The target was a cupin domain-containing protein from flowering plants, annotated as (S)-ureidoglycine aminohydrolase; the sequence used may represent a single domain. Its binding site lay mostly on strands, with a few loop residues, and the binder was an antibody Fv.

Target sequence: MFVWGCSPGKYQLKFDAQETCYLLRGKVKVYRKNSSEMISEFGAGDLVILPEGLSCTWDVSVAVDKHYKFESSSSS

Starting binder: VH: QVQLQESGPGLVKPSQTLSLTCSFSGFSLSTSDMIFGWIRQPSGKGLEWLAHIWSDDDKRYNPSLKSRLTISKDTSKNQVSLKITSVTAADTAVYFCAHLRQLYGEFDYWGQGTLVTVSS VL: DIQMTQSTSSLSASVGDRVTITCRASQSIYKYLNWYQQKPGKAVKLLIYYADKLESGVPSRFSGSGSGTDYTLTISSLQQEDFATYFCQQSNQDPYTFGQGTKLEIK

Predicted starting complex, target first:
């Protein structure tokens, strides 16, 4: 179980393993890499599953505080 | 050694477009996810964030000024520019360019600033 | 927008003094608060980020503290080079906003 936070901004993220995260605070719009079309939006109180291999941009408008963990998608 | 240098017109007449350039040395705009922005300071007043631009050309603008601002970059010249249209006396300020360190939203490197006066 | 207030616009002090500068936000900013030093004709210098983290190369006499809406910058033993204007800036929420500054002057 990990804790992470960031200020507003745009973050280029790649998920090498599936991430399950719970946002305590924040406001995030998610765009697929090199795309202007929003694929997801989430905020405080949301549980989010970010699949292995996802490459995306997080557009953060309110600072994020999240708790998260990684999962192995191919194993036991 | 990393350096940022602002360049501007000094004097601009009301209703014209103000153009500013920030030139970089000691690194290349093409080499990393660096974020640069513009901040201004009217005489005897506080600092006001104007805009910043990501290496992939994404941009953010201060909403109160968004309709008059254009930020851009030219990686071949190693420069970031800001244009402000329809200027008035309220746009008289020292203009700074700065690098933004995104995780905590701090501006860790600033230029020395360039004064722009709007006067008829 | 989050309003940042530095209630003291000017402060007089002597070399060796302990100086405290305050900054108040109009709503909770969860330590997303940075401090800067400004001298005329010079590049603005980052001192403290995330309320209490000392920027590399900044002397240890500078420190920051605070939470919620109330934040402070402290200079434990003032030096001649510390006479300047100090600004706070919040990064909790767009747009980033700055305090109006506190000018620290020689007594």
């Amino acid at each position: 179980m990990f804790v992470w936070g960031c200020s507003p901004g745009k973050y280029q993220l790649k998920f090498d393993a599936q991430e399950t995260c719970y946002l305590l605070r924040g406001k995030v719009k998610v765009y697929r890499k090199n795309s202007s079309e929003m694929i997801s939006e989430f905020g405080a109180g949301d549980l989010v599953i970010l699949p292995e291999g996802l490459s995306c941009t997080w557009d953060v408008s309110v600072a994020v505080d999240k708790h998260y963990k990684f999962e192995s998608s191919s194993s036991s | 050694q990393v350096q940022l240098q602002e360049s501007g017109p000094g004097l601009v007449k009301p209703s014209q477009t103000l153009s500013l350039t920030c030139s970089f040395s000691g690194f290349s705009l093409s080499t990393s996810d660096m974020i640069f922005g513009w901040i201004r300071q009217p005489s005897g007043k506080g600092l006001e964030w104007l805009a910043h631009i990501w290496s992939d050309d994404d941009k953010r603008y201060n909403p109160s000024l968004k309709s008059r601002l254009t930020i851009s970059k030219d990686t071949s010249k190693n420069q970031v520019s800001l244009k402000i249209t329809s200027v008035t006396a309220a746009d008289t300020a020292v203009y700074f360019c700065a690098h933004l360190r995104q995780l905590y939203g701090e501006f860790d490197y600033w230029g020395q600033g360039t004064l722009v006066t709007v006067s008829s | 927008d989050i309003q940042m207030t530095q209630s003291t616009s000017s402060l007089s002090a002597s070399v060796g003094d302990r100086v405290t500068i305050t900054c108040r936000a109009s709503q909770s900013i969860y330590k997303y608060l940075n401090w800067y030093q400004q001298k005329p004709g010079k590049a603005v210098k980052l001192l403290i980020y995330y309320a209490d983290k000392l920027e590399s190369g900044v002397p240890s006499r500078f420190s920051g503290s605070g939470s919620g809406t109330d934040y402070t910058l402290t200079i434990s033993s003032l030096q001649q080079e510390d006479f300047a204007t100090y600004f706070c800036q919040q990064s909790n929420q767009d747009p980033y906003t700055f305090g109006q500054g506190t000018k620290l002057e020689i007594k």

All structures and effects on binding reported here were computed, not measured. Numbering is sequential along each chain and follows no antibody scheme. Binder residues are marked heavy or light, and all others belong to the target.

In the starting model, heavy CDR-H2 surrounded Lys10, heavy CDR-H3 ran alongside the stretch from Trp4 to Tyr11, and the light chain met Cys6, Ser7, Pro8, Arg25 and Ala63. Each mutant was built from, and compared with, the best design so far, called the template.

With phenylalanine in place of heavy Leu103, the binder was predicted to bind about as strongly as before. Both CDR-H3 side chains lay against Trp4 and Cys6, and the backbone hydrogen bonds to Ser7 persisted. Heavy Arg60 gained a hydrogen bond to the Val60 backbone, but the larger hydrophobic side chain brought no net advantage, and leucine stayed.

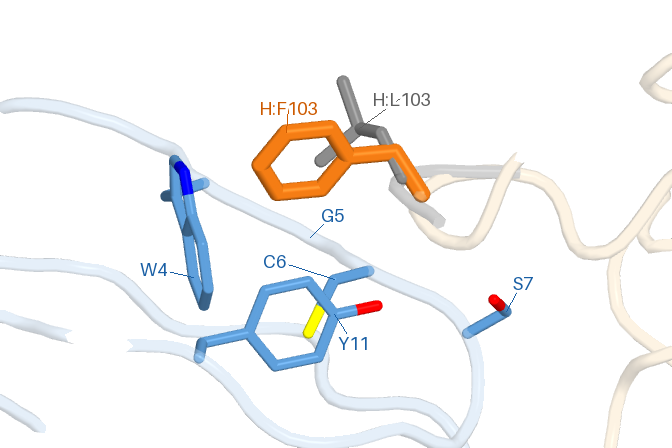
Phenylalanine (orange) in place of heavy Leu103 (gray), with target residues including Trp4, Cys6 and Ser7 in blue. Dashes in these pictures mark polar contacts in a single prediction; the text counts only contacts that most of the models share.

Tyrosine in place of heavy Trp54 was computed to be beneficial, and this mutant became the template. Like tryptophan, the CDR-H2 tyrosine rested against Gly9 and Lys10. An aromatic face suits the exposed backbone of a glycine and the aliphatic stem of a lysine, but the unchanged contacts did not explain why the smaller ring did better.

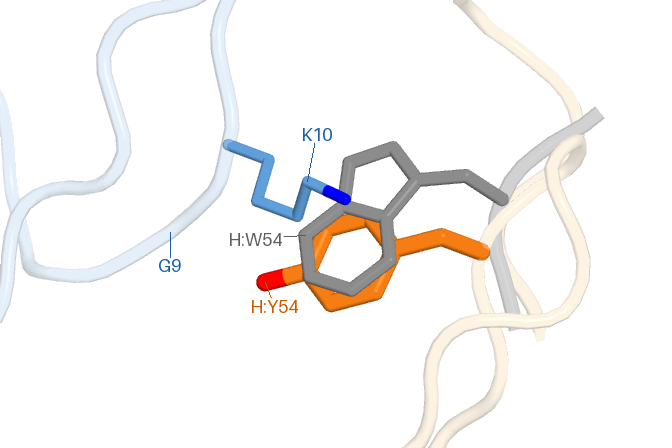
Tyrosine in place of heavy Trp54, beside Gly9 and Lys10.

Methionine in place of heavy Gln102 gave a looser predicted binder and was not kept. Packing against Tyr11 survived, but the thioether could not reproduce the amide's hydrogen bond to the Lys10 backbone. The binder also shifted, and heavy Leu103 lost contact with Cys6, suggesting that glutamine helped to position CDR-H3.

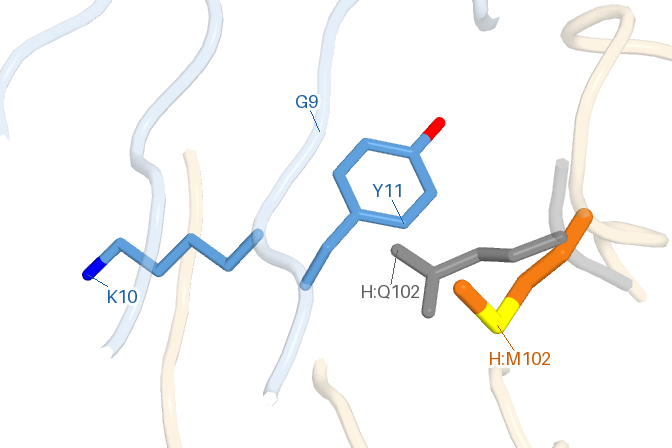
Methionine in place of heavy Gln102, with Gly9, Lys10 and Tyr11.

The mutant with lysine in place of heavy Asp56 was expected to bind far more weakly than the template. The CDR-H2 aspartate had formed a salt bridge with Lys10, so reversing its charge probably turned attraction into repulsion. The mutant could not be placed reliably on the target, leaving its contacts unknown.

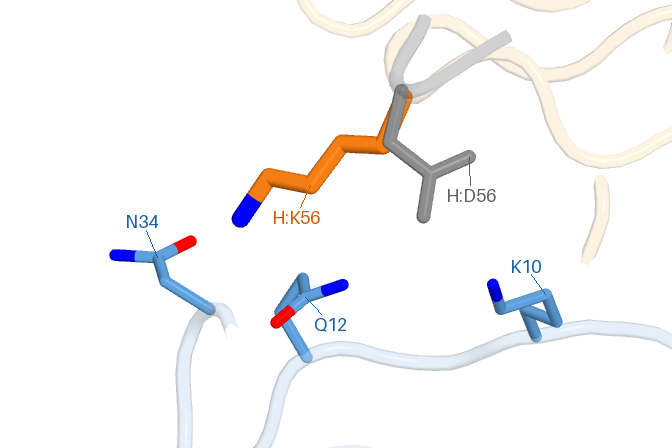
Lysine in place of heavy Asp56, laid onto the template's pose near Lys10, Gln12 and Asn34.

With aspartate in place of heavy Tyr54, the binder was modelled as less avid than the template. The ring's contacts with Gly9 and Lys10 vanished, and aspartate found no lasting partner despite the nearby positive charge. The salt bridge from heavy Asp56 to Lys10 and a hydrogen bond from heavy Leu103 to Ser7 also went, although heavy Arg60 gained a bond to the Val60 backbone.

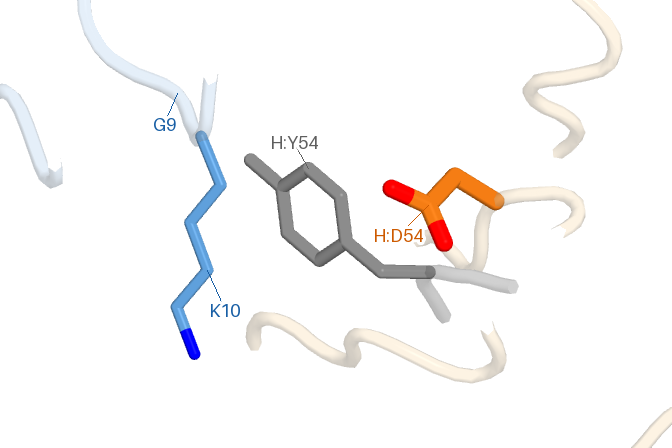
Aspartate in place of heavy Tyr54, beside Gly9 and Lys10.

The mutant carrying valine in place of light Tyr32 lost predicted affinity. This CDR-L1 tyrosine had packed against Cys6, Ser7 and Ala63 while hydrogen bonding to Asp65 and the backbones of Cys6 and Val64. Valine, short and nonpolar, only grazed Ser7, Arg25 and Ala63. New contacts from heavy Tyr104 to Gly5, Cys6 and Ser7 apparently did not compensate.

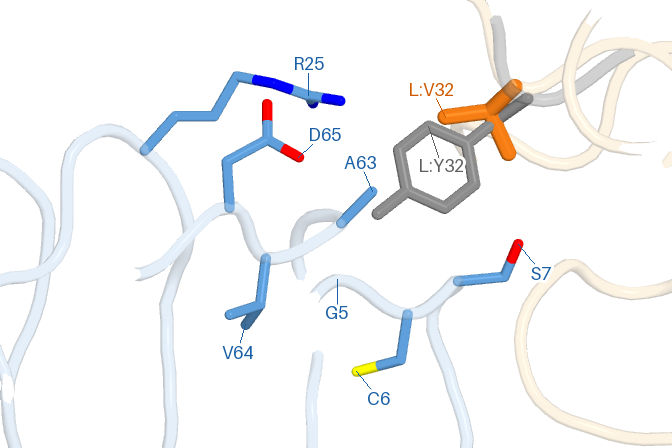
Valine in place of light Tyr32, with Cys6, Ser7, Arg25, Ala63, Val64 and Asp65.

When aspartate was put in place of light Tyr32, the binder was predicted to bind far less strongly, and no dependable model of the complex emerged. Like valine, aspartate lacked the ring that had bridged two target segments. It would also have brought a negative charge near Asp65, which may explain the larger loss.

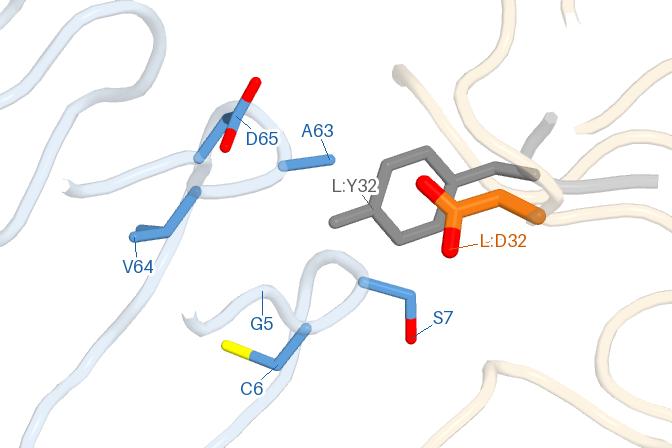
Aspartate in place of light Tyr32, with Cys6, Ser7, Ala63, Val64 and Asp65.

For methionine in place of light Gln93, the computed verdict was strongly detrimental. The CDR-L3 glutamine had only brushed Pro8, and the mutant's position on the target was uncertain. So marginal a contact did not account for so large an effect.

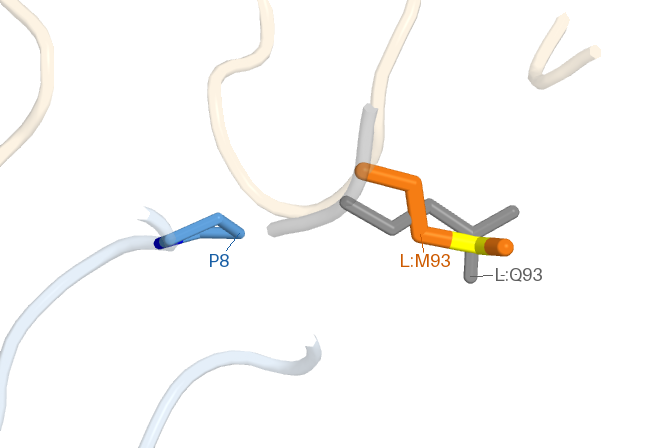
Methionine in place of light Gln93, laid onto the template's pose near Pro8.

Tyrosine in place of heavy Asp58 made for a looser binder in the model. The new CDR-H2 side chain still lay against Lys10 and formed a hydrogen bond with Asp59, but the salt bridge to Lys10 was gone. Heavy Arg60 gained contacts with Gly9 and Val60, and light Gln93 with Val62, while hydrogen bonds from heavy Gln102 to Lys10 and from light Tyr32 to Asp65 were lost. The polar losses seemed to outweigh the gains.

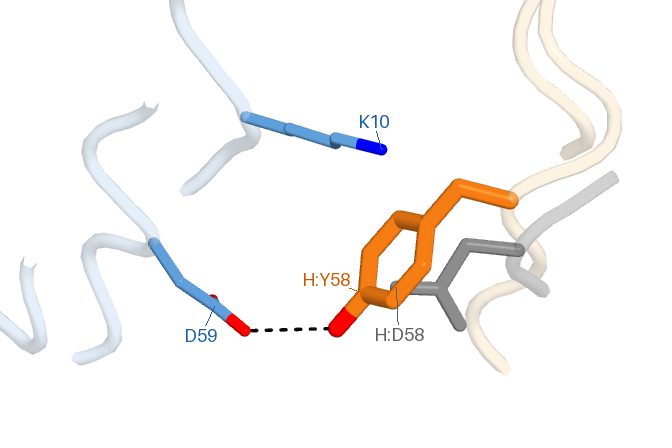
Tyrosine in place of heavy Asp58, with Lys10 and Asp59.

The mutant with valine in place of heavy Leu103 was expected to bind more weakly. In this template, leucine touched Trp4, Cys6 and Tyr11. Valine kept the latter two contacts and the backbone hydrogen bonds to Ser7, but fell short of Trp4. Losing that packing with nothing in return was a plausible cause.

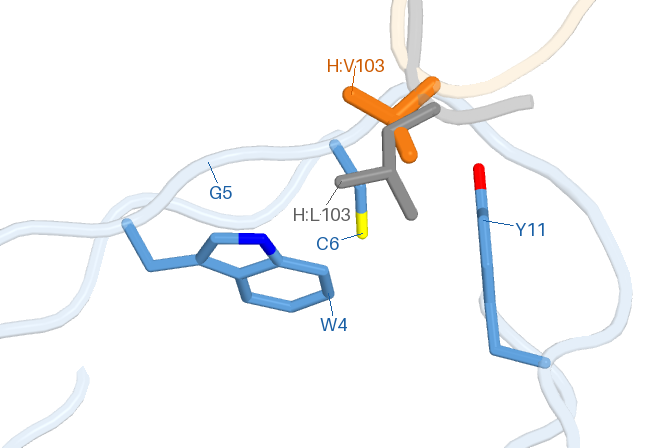
Valine in place of heavy Leu103, with Trp4, Gly5, Cys6 and Tyr11.

The binder with isoleucine in place of heavy Leu103 was predicted to bind less avidly than the template. Its backbone still held Ser7, but the side chain left Trp4 and Tyr11 and met only Cys6. Because isoleucine and leucine are isomers, this pointed to shape: a branch at the beta carbon, next to the backbone, appeared to fit poorly.

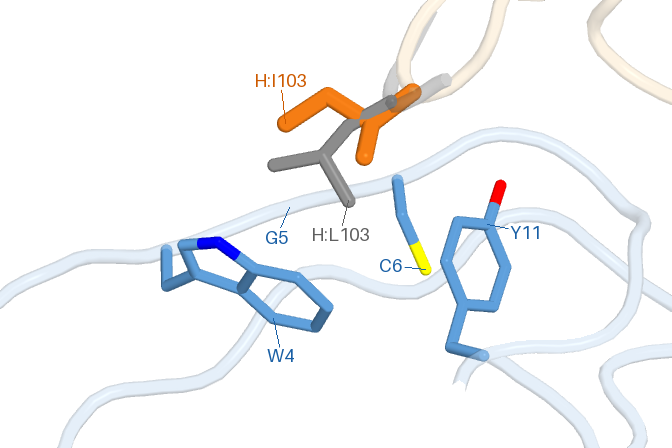
Isoleucine in place of heavy Leu103, with Trp4, Gly5, Cys6 and Tyr11.

Aspartate in place of heavy Gln102 caused a large loss of computed affinity and left no trustworthy bound structure. Glutamine had hydrogen bonded to the Lys10 backbone and leaned on Tyr11. Aspartate is shorter, cannot donate a side-chain hydrogen bond when charged, and is costly to bury, any of which could have contributed.

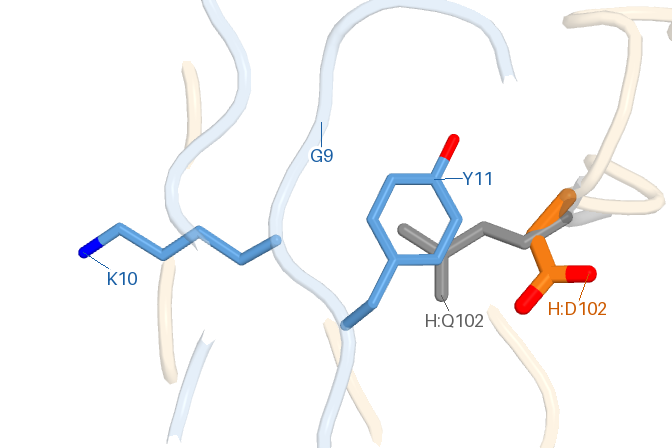
Aspartate in place of heavy Gln102, with Gly9, Lys10 and Tyr11.

With threonine in place of heavy Leu103, the binder was predicted to bind less strongly. The backbone bonds to Ser7 remained, but packing against Trp4, Cys6 and Tyr11 disappeared, and this small, beta-branched side chain made no polar contact of its own. New hydrogen bonds from the heavy Gln102 backbone to Ser7 and Tyr11 evidently did not make up the difference.

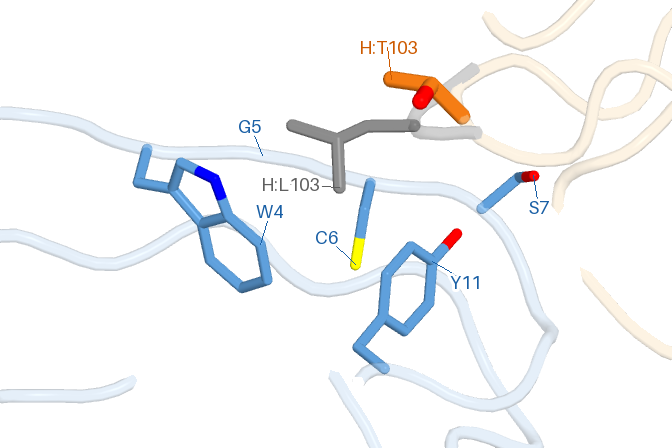
Threonine in place of heavy Leu103, with Trp4, Cys6, Ser7 and Tyr11.

Lysine in place of heavy Leu103 was computed to be beneficial and was carried forward. Lysine gave up the packing against Trp4, Cys6 and Tyr11 and a hydrogen bond to Ser7, but kept the backbone-to-backbone bond with Ser7 and added a side-chain bond to the Gly5 backbone. The heavy Gln102 backbone also bonded to Tyr11, as it had with threonine. The advantage therefore more likely came from a long, flexible side chain delivering an amine to Gly5.

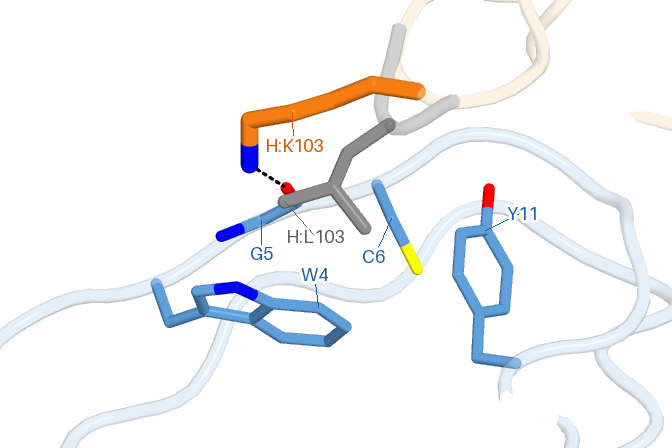
Lysine in place of heavy Leu103, with Trp4, Gly5, Cys6 and Tyr11.

Tyrosine in place of light Asn92 gave a tighter predicted binder, which became the template. Asparagine had contributed only a backbone hydrogen bond to Ala63. Tyrosine preserved it and extended from CDR-L3 over Arg25, Val62 and Ala63, where a flat guanidinium group and small nonpolar side chains probably suited a ring. Heavy Tyr104 and light Ser91 also gained hydrogen bonds to Ser7, and light Tyr32 settled against Asp65.

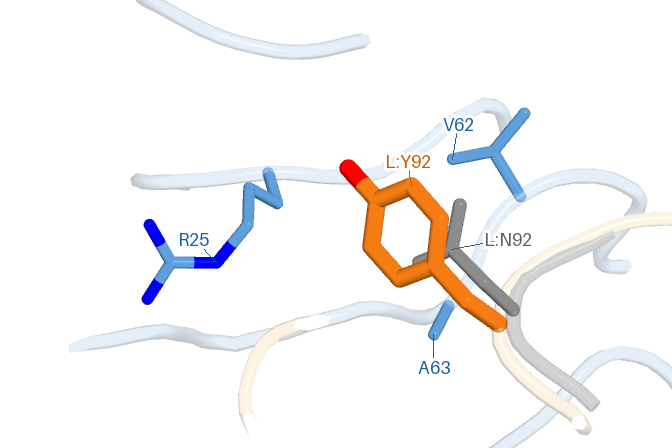
Tyrosine in place of light Asn92, with Arg25, Val62 and Ala63.

The mutant with phenylalanine in place of heavy Tyr54 was expected to bind about as tightly as the template, so tyrosine stayed. Tyrosine here contacted Lys10, while phenylalanine contacted both Gly9 and Lys10. The ring thus appeared to matter more than its hydroxyl group.

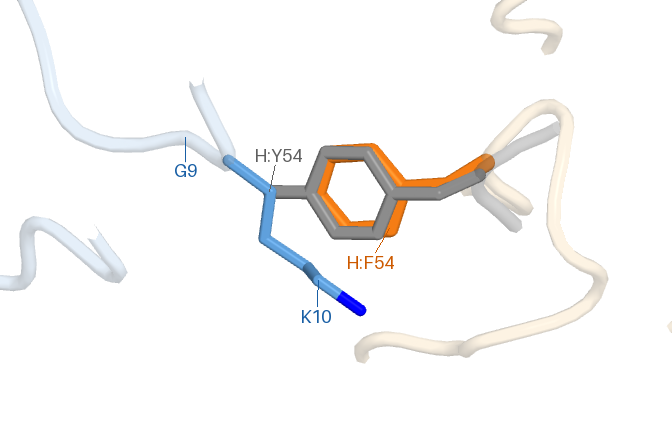
Phenylalanine in place of heavy Tyr54, beside Gly9 and Lys10.

Aspartate in place of heavy Tyr54, now alongside heavy Lys103 and light Tyr92, gave a binder modelled as less avid than the template. Aspartate again made no stable contact, and heavy Asp56 again lost its salt bridge to Lys10. The backbones of heavy Tyr104 and light Ser91 released Ser7, although that of heavy Gln102 engaged it. The recurrence suggested that the ring helped to hold Lys10 near heavy Asp56.

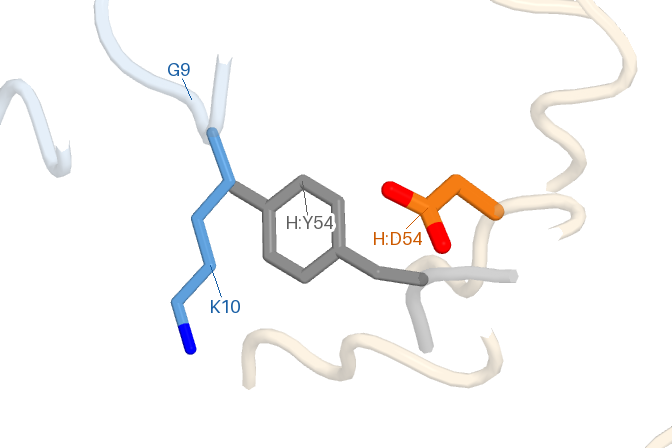
Aspartate in place of heavy Tyr54, with Gly9 and Lys10.

The mutant carrying alanine in place of heavy Gly105 gained predicted affinity and was adopted. The CDR-H3 glycine had made a backbone hydrogen bond to Ser7, whereas alanine only skimmed that residue. Heavy Asp56 exchanged its Lys10 salt bridge for a hydrogen bond to Gln12, and the packing of light Asp94 moved from Pro8 to Ser61. These exchanges did not clearly explain the gain, though alanine may have stiffened the loop.

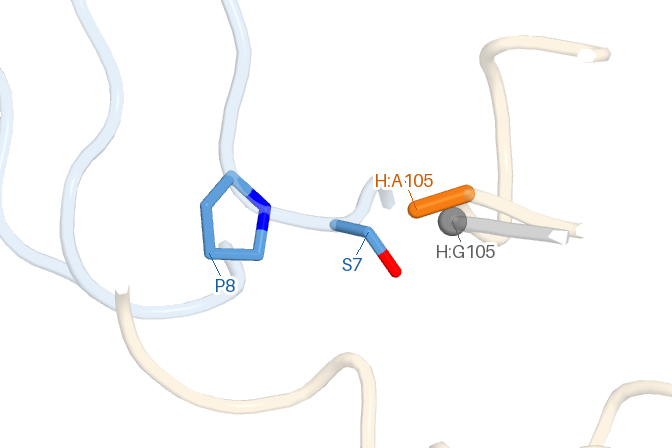
Alanine in place of heavy Gly105, beside Ser7 and Pro8.

The best design overall combined four replacements: tyrosine in place of heavy Trp54, lysine in place of heavy Leu103, alanine in place of heavy Gly105 and tyrosine in place of light Asn92. It was predicted to bind far better than the starting binder, and its interface was modelled with confidence.

Final binder: VH: QVQLQESGPGLVKPSQTLSLTCSFSGFSLSTSDMIFGWIRQPSGKGLEWLAHIYSDDDKRYNPSLKSRLTISKDTSKNQVSLKITSVTAADTAVYFCAHLRQKYAEFDYWGQGTLVTVSS VL: DIQMTQSTSSLSASVGDRVTITCRASQSIYKYLNWYQQKPGKAVKLLIYYADKLESGVPSRFSGSGSGTDYTLTISSLQQEDFATYFCQQSYQDPYTFGQGTKLEIK

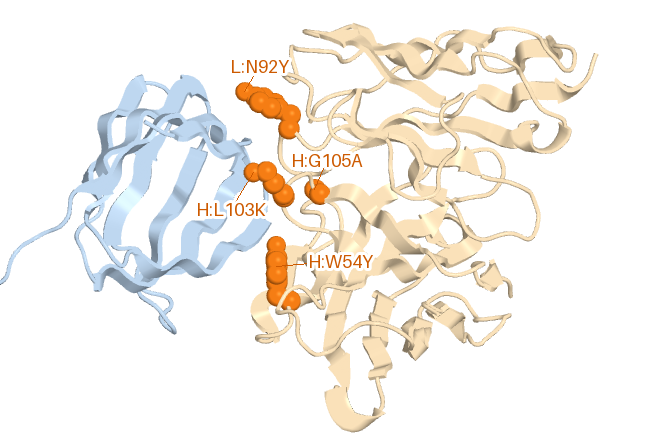
The final complex, with the target pale blue, the binder pale orange and the side chains that differ from the start as orange spheres.

Taken together, the predictions favored aromatic rings at three positions: tyrosine or phenylalanine at heavy 54 against Lys10, tyrosine at light 32 between Cys6 and the stretch from Ala63 to Asp65, and tyrosine at light 92 over Arg25, Val62 and Ala63. In CDR-H3 they favored glutamine at heavy 102 beside Tyr11, lysine at heavy 103 reaching the Gly5 backbone, and alanine at heavy 105. Near Lys10 they preferred aspartate at heavy 56 and 58 to the replacements tried, although neither kept a salt bridge in the final model. That model also included a salt bridge from heavy Arg60 to Asp59 and a hydrogen bond from light Tyr96 to the Pro8 backbone, at positions that were never varied.

The predictions disfavored small side chains at heavy 54 or light 32, beta-branched ones at heavy 103, tyrosine at heavy 58 and methionine at heavy 102. They weighed most heavily against lysine at heavy 56, aspartate at light 32 or heavy 102 and, for reasons the contacts did not reveal, methionine in place of light Gln93.